# Antibody variants against an HK97 gp10 family phage protein

The target is an HK97 gp10 family phage protein: MAKLSVSGIDDLMLSLEEIASIPDDVAAAMLDAEAQVVEEYQLGSAATMLKGPYSTGQTALSIRRGKMKKGRDGARMVYVSPTGTNDRGVRNAEVAFINEYGIPKSKGRQARPGRQFIRIANEKAADPAVAEAEKIYDEFLKSKNL

The starting antibody Fv, numbered sequentially along each chain: VH: QVQLQESGPGLVKPSETLSLTCTVSGFSVSSSYLHWVRQAPGKGLEWLGVIRSRGLTIYNTPFTSRLTISVDTSKNQFSLKLSSVTAADTAVYYCAREYDTGFDHWGQGTLVTVSS VL: EIVLTQSPDFQSVTPKEKVTITCRASQSVEDFLHWYQQKPDQSPKLLIKHAFVLESGIPSRFSGSGSGTDFTLTINSLEAEDAATYYCQQTYNSPLTFGQGTKLEIK

Predicted complex (target, then binder):
């Protein structure tokens, strides 16, 4: 079963829990299928919910899924995150962070509540993402079980 | 098996609208970042813009008033329209798919000549 | 806008020799730098993604290195079919930009 985890606003890590016997090319296809669903949900959430002084289509369109990477323990994962900088020279990950978590109150400025647009997107994407990965896994099992 | 193919008129008159279509196969237009790039004869590559699902677009700055990129999911196509063309818009036009920010698949390109 | 400056613009090279092409970005692009090969009358072909990751089906004589602002494409033993124009591209910041190109010819 694949897991969805968040390691900060800069990325969302997707991984496979039950993967010891899955070939790398199949695992990569499964993770890419999950990441594609997550990417679409995050992009839609960002396009709908982002506001403020940095609110442009650039942050939404900066959300990208990467290719499969392997960690030191052999875990296979794909990241989905905002990339690069906007036309004002601000990192898209920083724009996403401010919108996700908000800005606390300070002298001369009211607090701005977080929109949780990534968290909401990831919650909605979870079941559809797993379903796409399961289709690929099922096809792999059929090819192996003659 | 991923393929992209540009189509459209090869000759366009000045002041008119250049219109091209990219037909894709092996993937859905709704699942990818899709780009238009052009190359004037003997010149380098110039990025025009990108589209993703839900009609989200970014255009290169000189083209923001003239360029429209759109998608037709039912035909698995995306399109370019460039209005008010001049001879400076003569180029080979490419559609390309992006994966992990690299453009891993390109169409063959189509030459569009702007001439009176 | 991030300007990518390639060097050299043109190089005539003997087969079997090592070729080095550089790309310098006007500001950091981290590793969002890609290399393309374009032969006459053909579309560009992705060689290297993210500065150093060789694309599937690309010969191992091609390699890339660098990060930030300074990047290098290396061809370790030039073959005749490597005669082409080479472009770097950054995808870190909008607008996306390409280098001006480096044309390689065989002596």
């Amino acid at each position: 079963m694949a897991k969805l985890s968040v390691s900060g606003i800069d990325d969302l890590m997707l991984s496979l829990e039950e993967i010891a016997s899955i070939p790398d090319d199949v695992a990569a296809a499964m993770l890419d299928a999950e990441a594609q669903v997550v990417e679409e949900y995050q992009l839609g959430s960002a396009a709908t919910m982002l506001k403020g002084p940095y609110s442009t289509g650039q942050t939404a369109l900066s959300i990208r899924r990467g290719k499969m990477k392997k960690g030191r323990d052999g875990a296979r994962m794909v990241y989905v995150s905002p990339t690069g900088t906007n036309d004002r020279g601000v990192r898209n990950a920083e724009v996403a962070f401010i919108n996700e978590y908000g800005i606390p109150k300070s002298k001369g400025r009211q607090a701005r509540p977080g929109r949780q647009f990534i968290r909401i997107a990831n919650e909605k994407a979870a079941d559809p993402a797993v379903a796409e990965a399961e289709k690929i896994y099922d096809e792999f099992l059929k090819s192996k079980n003659l | 098996q991923v393929q992209l193919q540009e189509s459209g008129p090869g000759l366009v008159k000045p002041s008119e609208t250049l219109s091209l279509t990219c037909t894709v196969s092996g993937f859905s237009v709704s699942s990818s970042y899709l780009h238009w790039v052009r190359q004037a004869p003997g010149k380098g590559l110039e990025w025009l813009g990108v589209i993703r699902s839900r009609g989200l677009t970014i255009y290169n700055t000189p083209f923001t008033s003239r360029l429209t990129i759109s998608v037709d999911t039912s035909k698995n196509q995306f399109s370019l329209k460039l209005s008010s063309v001049t001879a400076a818009d003569t180029a080979v036009y490419y559609c390309a798919r992006e994966y992990d920010t690299g453009f891993d698949h390109w169409g063959q390109g189509t030459l569009v000549t702007v001439s009176s | 806008e991030i300007v990518l400056t390639q060097s050299p613009d043109f190089q005539s090279v003997t087969p079997k020799e090592k070729v080095t092409i550089t790309c310098r970005a006007s500001q950091s692009v981290e590793d969002f730098l890609h290399w393309y090969q374009q032969k006459p009358d053909q579309s560009p072909k992705l060689l290297i993604k993210h500065a150093f990751v060789l694309e599937s089906g690309i010969p191992s004589r091609f390699s890339g290195s660098g990060s930030g602002t300074d990047f290098t494409l290396t061809i370790n033993s030039l073959e005749a079919e490597d005669a082409a124009t080479y472009y770097c591209q950054q995808t870190y910041n909008s607008p996306l930009t390409f280098g001006q190109g480096t044309k390689l010819e065989i002596k």

All structures and binding outcomes here are computed rather than measured, so they may be mistaken.

## 1. VH S31Y, VH R52S and VL Y92F

What happens when three contact residues change together? VH S31 hydrogen-bonds to target Q36, VH R52 forms salt bridges with target E39 and E40, and VL Y92 lies against target G84 and T85.

The variant ranks lower than the starting design, which remains the incumbent. It cannot be placed reliably on the target. Losing arginine's pairing with two acids is a plausible cause, though the mutations are not separated.

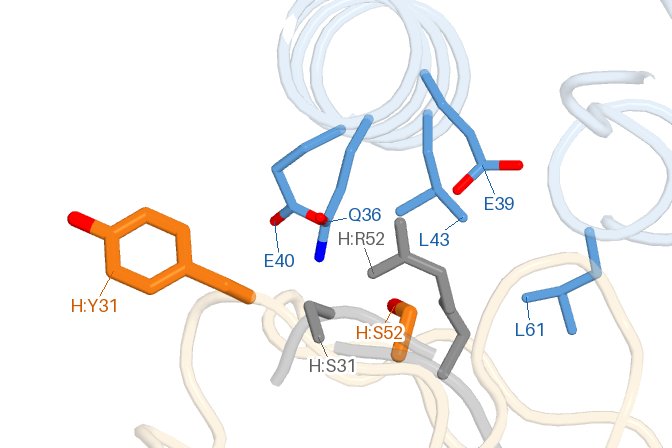
VH R52S and S31Y near target Q36, E39 and E40, with old side chains gray, new ones orange and target residues blue. Only one of the repeated predictions is pictured each time, with dashes for its possible hydrogen bonds; the discussion ignores those that don't recur across predictions.

## 2. VH L56W and VL N93L

How do tryptophan and leucine fare here? VH L56 in CDR-H2 meets hydrophobic target residues L43, A47 and L61, while VL N93 in CDR-L3 hydrogen-bonds to target T85 and the N86 backbone.

The pair underperforms in silico, leaving no dependable pose. Tryptophan may crowd the hydrophobic patch, and leucine cannot make asparagine's side-chain hydrogen bonds.

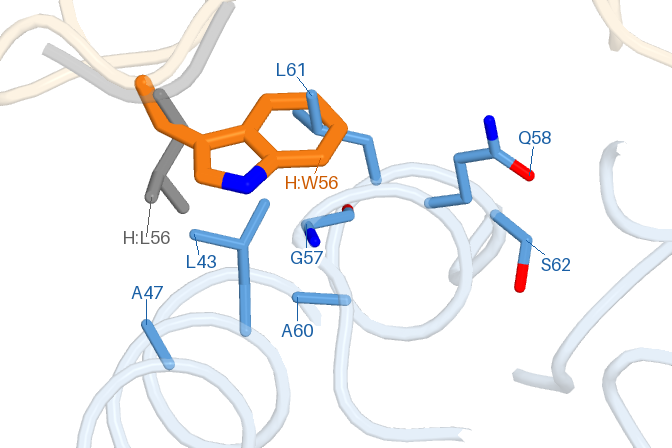
VH L56W, laid onto the earlier design's pose, near target L43, A47 and L61.

## 3. VL P95R

What does arginine do in place of a CDR-L3 proline that has no steady target contact?

It comes out far ahead in the prediction, giving a new incumbent. VL R95 forms a salt bridge with target D87. The long, positive side chain probably helps by reaching an acid that proline leaves unpaired.

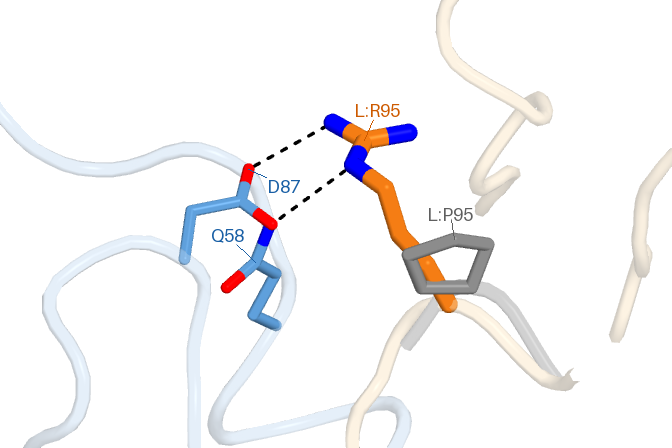
VL P95R beside target Q58 and D87.

## 4. VH D100H and VL N93S

What follows from replacing a CDR-H3 acid and shortening a CDR-L3 side chain? VH D100 rests against target G66, and VL N93 hydrogen-bonds to target T85.

Predicted affinity rises, and both mutations carry forward. VH H100 lies along target R65, G66 and K67 and hydrogen-bonds to the G66 backbone, while VL S93 only grazes target T85. VH Y33 and T101 also gain contacts with target R64. Histidine's broader fit may outweigh the lost hydrogen bond, but its effect is not isolated.

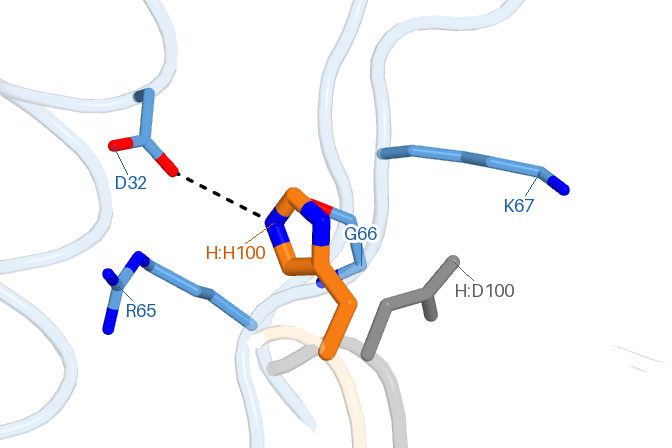
VH D100H among target D32, R65, G66 and K67.

## 5. VH L56E and VL R95K

How does the incumbent respond to glutamate and lysine? VH L56 contacts target L43 and L61, and VL R95 pairs with target D87.

This variant scores far below it, and its placement is uncertain. Lysine keeps the positive charge, so an acid against two leucines seems the likelier problem, although lysine's shorter reach could contribute.

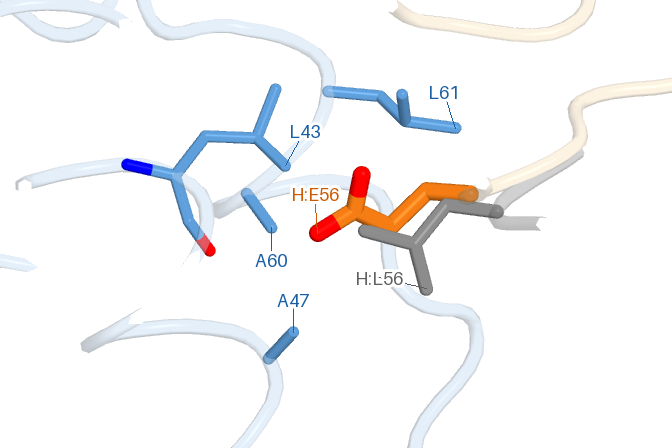
VH L56E, laid onto the earlier design's pose, near target L43 and L61.

## 6. VH R54D

Does charge matter at a CDR-H2 arginine that simply leans on target G44?

Predicted affinity falls sharply with aspartate, and no trustworthy pose emerges. The old contact alone does not explain this. In the starting design VH R54 pairs with target E40, so an acid here may be repelled.

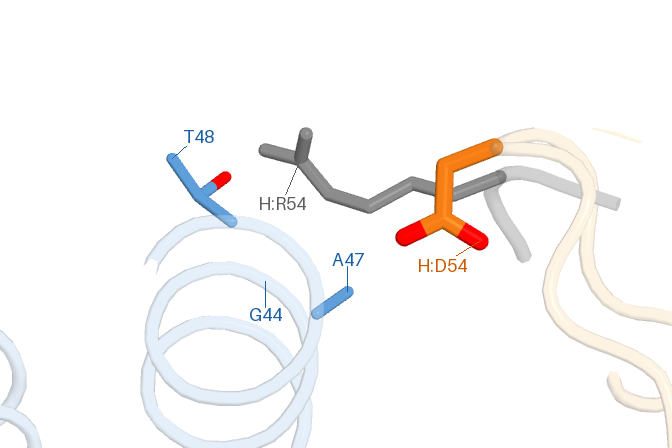
VH R54D near target G44, A47 and T48.

## 7. VH S53K and VL R95L

What if CDR-H2 gains a positive charge while CDR-L3 gives one up? VH S53 hydrogen-bonds to target E40, and VL R95 bridges to target D87.

The design comes out far behind in the prediction. VH K53 only brushes target E40 and L43, VL L95 touches target D87 without balancing its charge, and VH R52 loses its bridge to target E40. The broken charge pairs probably account for the drop.

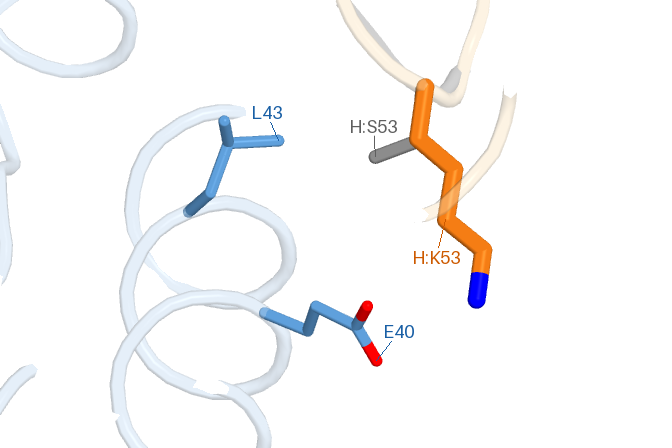
VH S53K beside target E40 and L43.

## 8. VH Y33K, R52S and L56N

What comes of changing the residues around target L61? All three touch it. VH Y33 also hydrogen-bonds to target R64 and the I63 backbone, VH R52 pairs with target E39 and E40, and VH L56 meets target L43.

The combination ranks far lower. VH K33 retains backbone bonding but brings a positive charge near target R64. VH S52 makes no salt bridges, and VH N56 keeps only the target L61 contact. Repulsion, unpaired acids and thinner hydrophobic cover may all contribute.

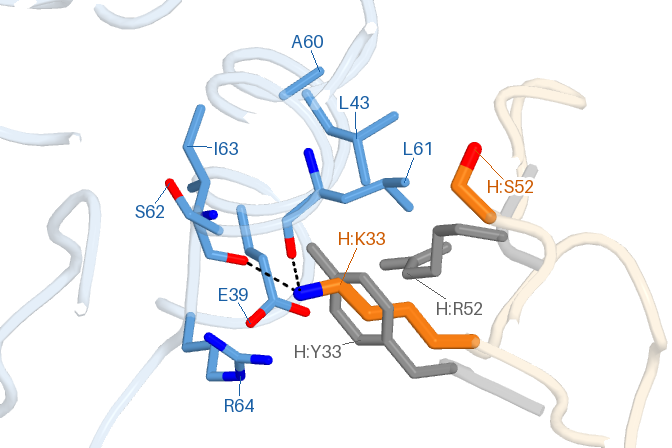
VH Y33K and R52S near target E39, L43, L61, I63 and R64.

## 9. VH I58S, VL F52D and VL S93N

What happens when two hydrophobic residues turn polar and VL N93 returns? VH I58 sits against target Q58 and L61, VL F52 in CDR-L2 has no stable contact, and VL S93 skims target T85.

The variant outperforms the incumbent in silico and replaces it. VH S58 hydrogen-bonds to target Q58, VL D52 forms a salt bridge with target K67, and VL N93 bonds to the side chain and backbone of target T85. Together these polar matches appear to outweigh the lost links from VH Y33 to target R64 and from VH R52 to target E39.

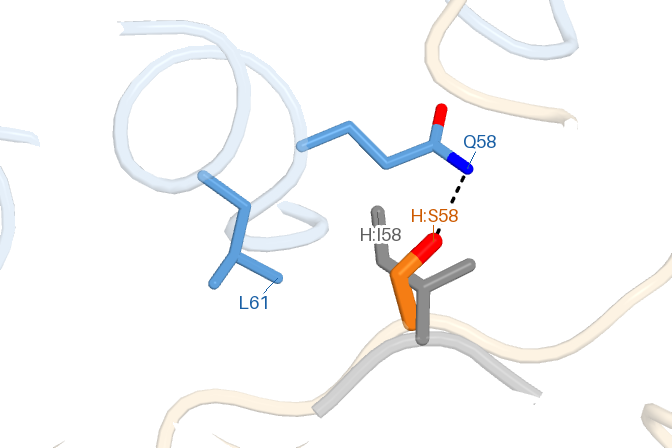
VH I58S beside target Q58 and L61.

## 10. VL L96V

What is the effect of trimming a CDR-L3 leucine that only just reaches target R64?

The design scores below the incumbent. Valine has no persistent target contact, and contacts shift elsewhere: VH S58 loses its bond to target Q58, while VH Y33 regains one to target R64. Leucine may help position the neighboring loops.

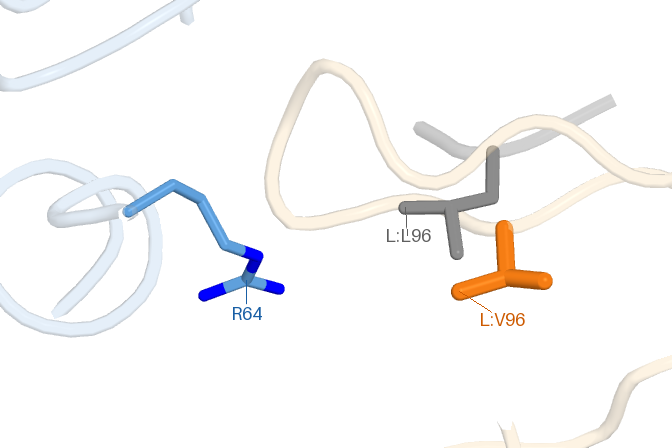
VL L96V near target R64.

## 11. VH H100D, VL N93D and VL L96V

How do two aspartates behave alongside that valine? VH H100 now contacts target D32 and R65, VL N93 hydrogen-bonds to target T85, and VL L96 grazes target R64.

The prediction is about level, so the incumbent stays. VH D100 gains a salt bridge with target R65 but sits near the like-charged target D32. VL D93 loses the hydrogen bonds, and VL V96 makes no steady contact. Gains and losses may cancel.

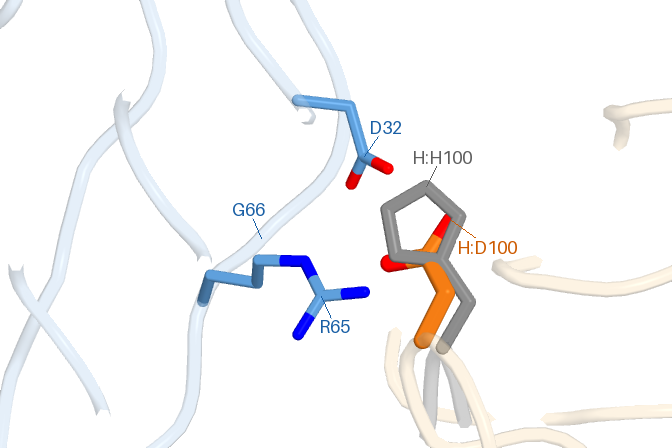
VH H100D among target D32, R65 and G66.

## 12. VL F32W and S94N

Do larger VL side chains make a difference? VL F32 in CDR-L1 rests on target R64 and T83, while VL S94 touches target Q58 and hydrogen-bonds to target T85 and N92.

Predicted affinity is essentially unchanged, and neither mutation is kept. VL W32 additionally reaches target G66, and VL N94 bonds to the target Q58 backbone. VH S58 loses its own bond to that glutamine, perhaps offsetting the additions.

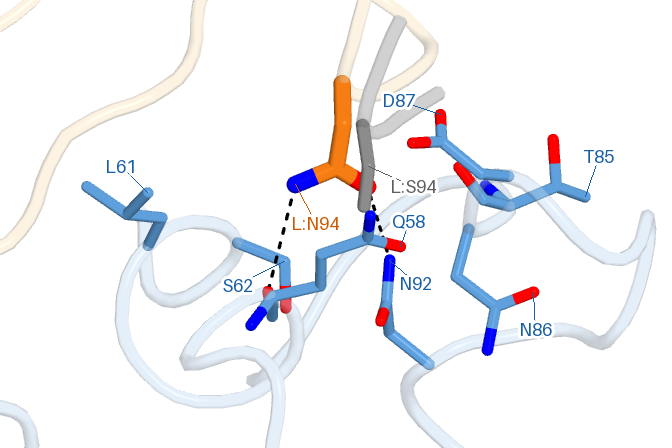
VL S94N near target Q58, T85 and N92.

## 13. VH Y99D, H100Y and T101Y

What if the aromatic residues of CDR-H3 are rearranged? VH Y99 hydrogen-bonds to target Q36 and R65, VH H100 contacts target D32 and R65, and VH T101 brushes target R65.

The variant ranks about even with the incumbent, which is retained. VH D99 disengages, VH Y100 preserves histidine's contacts, and VH Y101 lies against target R65 and bonds to the G66 backbone. The loop seems to trade one foothold for another.

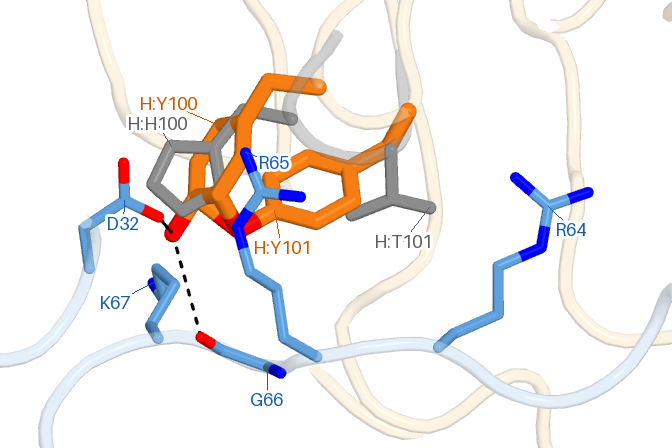
VH H100Y and T101Y near target D32, R65 and G66.

## 14. VH L34W, S53Y and T101S

How do two bulky rings and a serine fare? VH L34 in CDR-H1 has no steady target contact, VH S53 lightly touches target E40 and L43, and VH T101 skims target R65.

This design underperforms by a wide margin in silico. VH Y53 bonds to target Q36 and leans on E40, VH W34 stays off the target, and VH S101 makes only faint contact. VH Y33 loses target L61 and I63, and VH R52 loses its bridge to target E40, suggesting that the added bulk displaces these anchors.

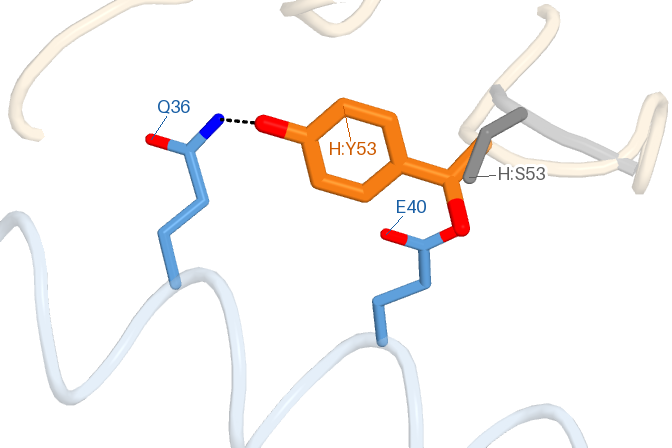
VH S53Y near target Q36 and E40, with the old binder laid onto the new pose.

## The overall best design

The trial 9 design ranks highest, far above the start. It carries VH I58S, VH D100H, VL F52D and VL P95R, and its modelled interface is moderately confident.

Its sequence: VH: QVQLQESGPGLVKPSETLSLTCTVSGFSVSSSYLHWVRQAPGKGLEWLGVIRSRGLTSYNTPFTSRLTISVDTSKNQFSLKLSSVTAADTAVYYCAREYHTGFDHWGQGTLVTVSS VL: EIVLTQSPDFQSVTPKEKVTITCRASQSVEDFLHWYQQKPDQSPKLLIKHADVLESGIPSRFSGSGSGTDFTLTINSLEAEDAATYYCQQTYNSRLTFGQGTKLEIK

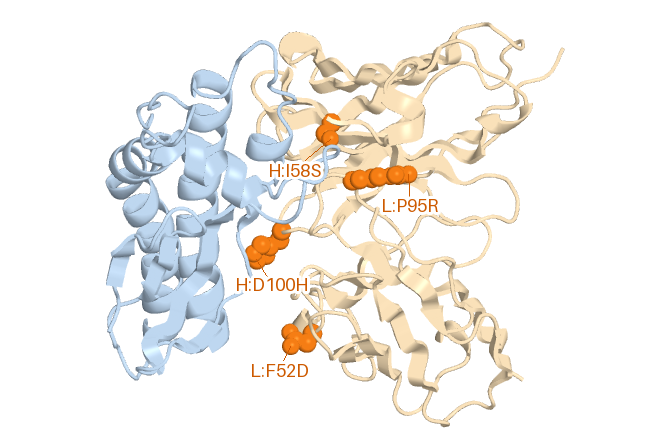
The final complex, with the target pale blue, the binder pale orange and side chains that differ from the start as orange spheres.

## What this target wants from a binder

The predictions favor hydrophobic cover for target L43 and L61, supplied by VH Y33 and L56, with complementary charges around it. VH R52 pairs with target E40, VH E98 with target R64, and VL D31 and D52 with target K67. Arginine is strongly favored over aspartate at VH 54 and over proline at VL 95, although the latter's bridge to target D87 is not among the final model's contacts.

Hydrogen-bonding residues complete the modelled interface: VH S58, Y99 and H100 meet target Q58, Q36 and D32 respectively, and VL Y92, N93 and S94 follow the target's T83 to T85 loop. CDR-H3 tolerates some combined changes.

The predictions disfavor shortening VL L96. Judging from combined mutations only, they also argue against removing VH R52, putting lysine at VH 33, making VH 56 polar or very large, and adding bulk at VH 34 and 53.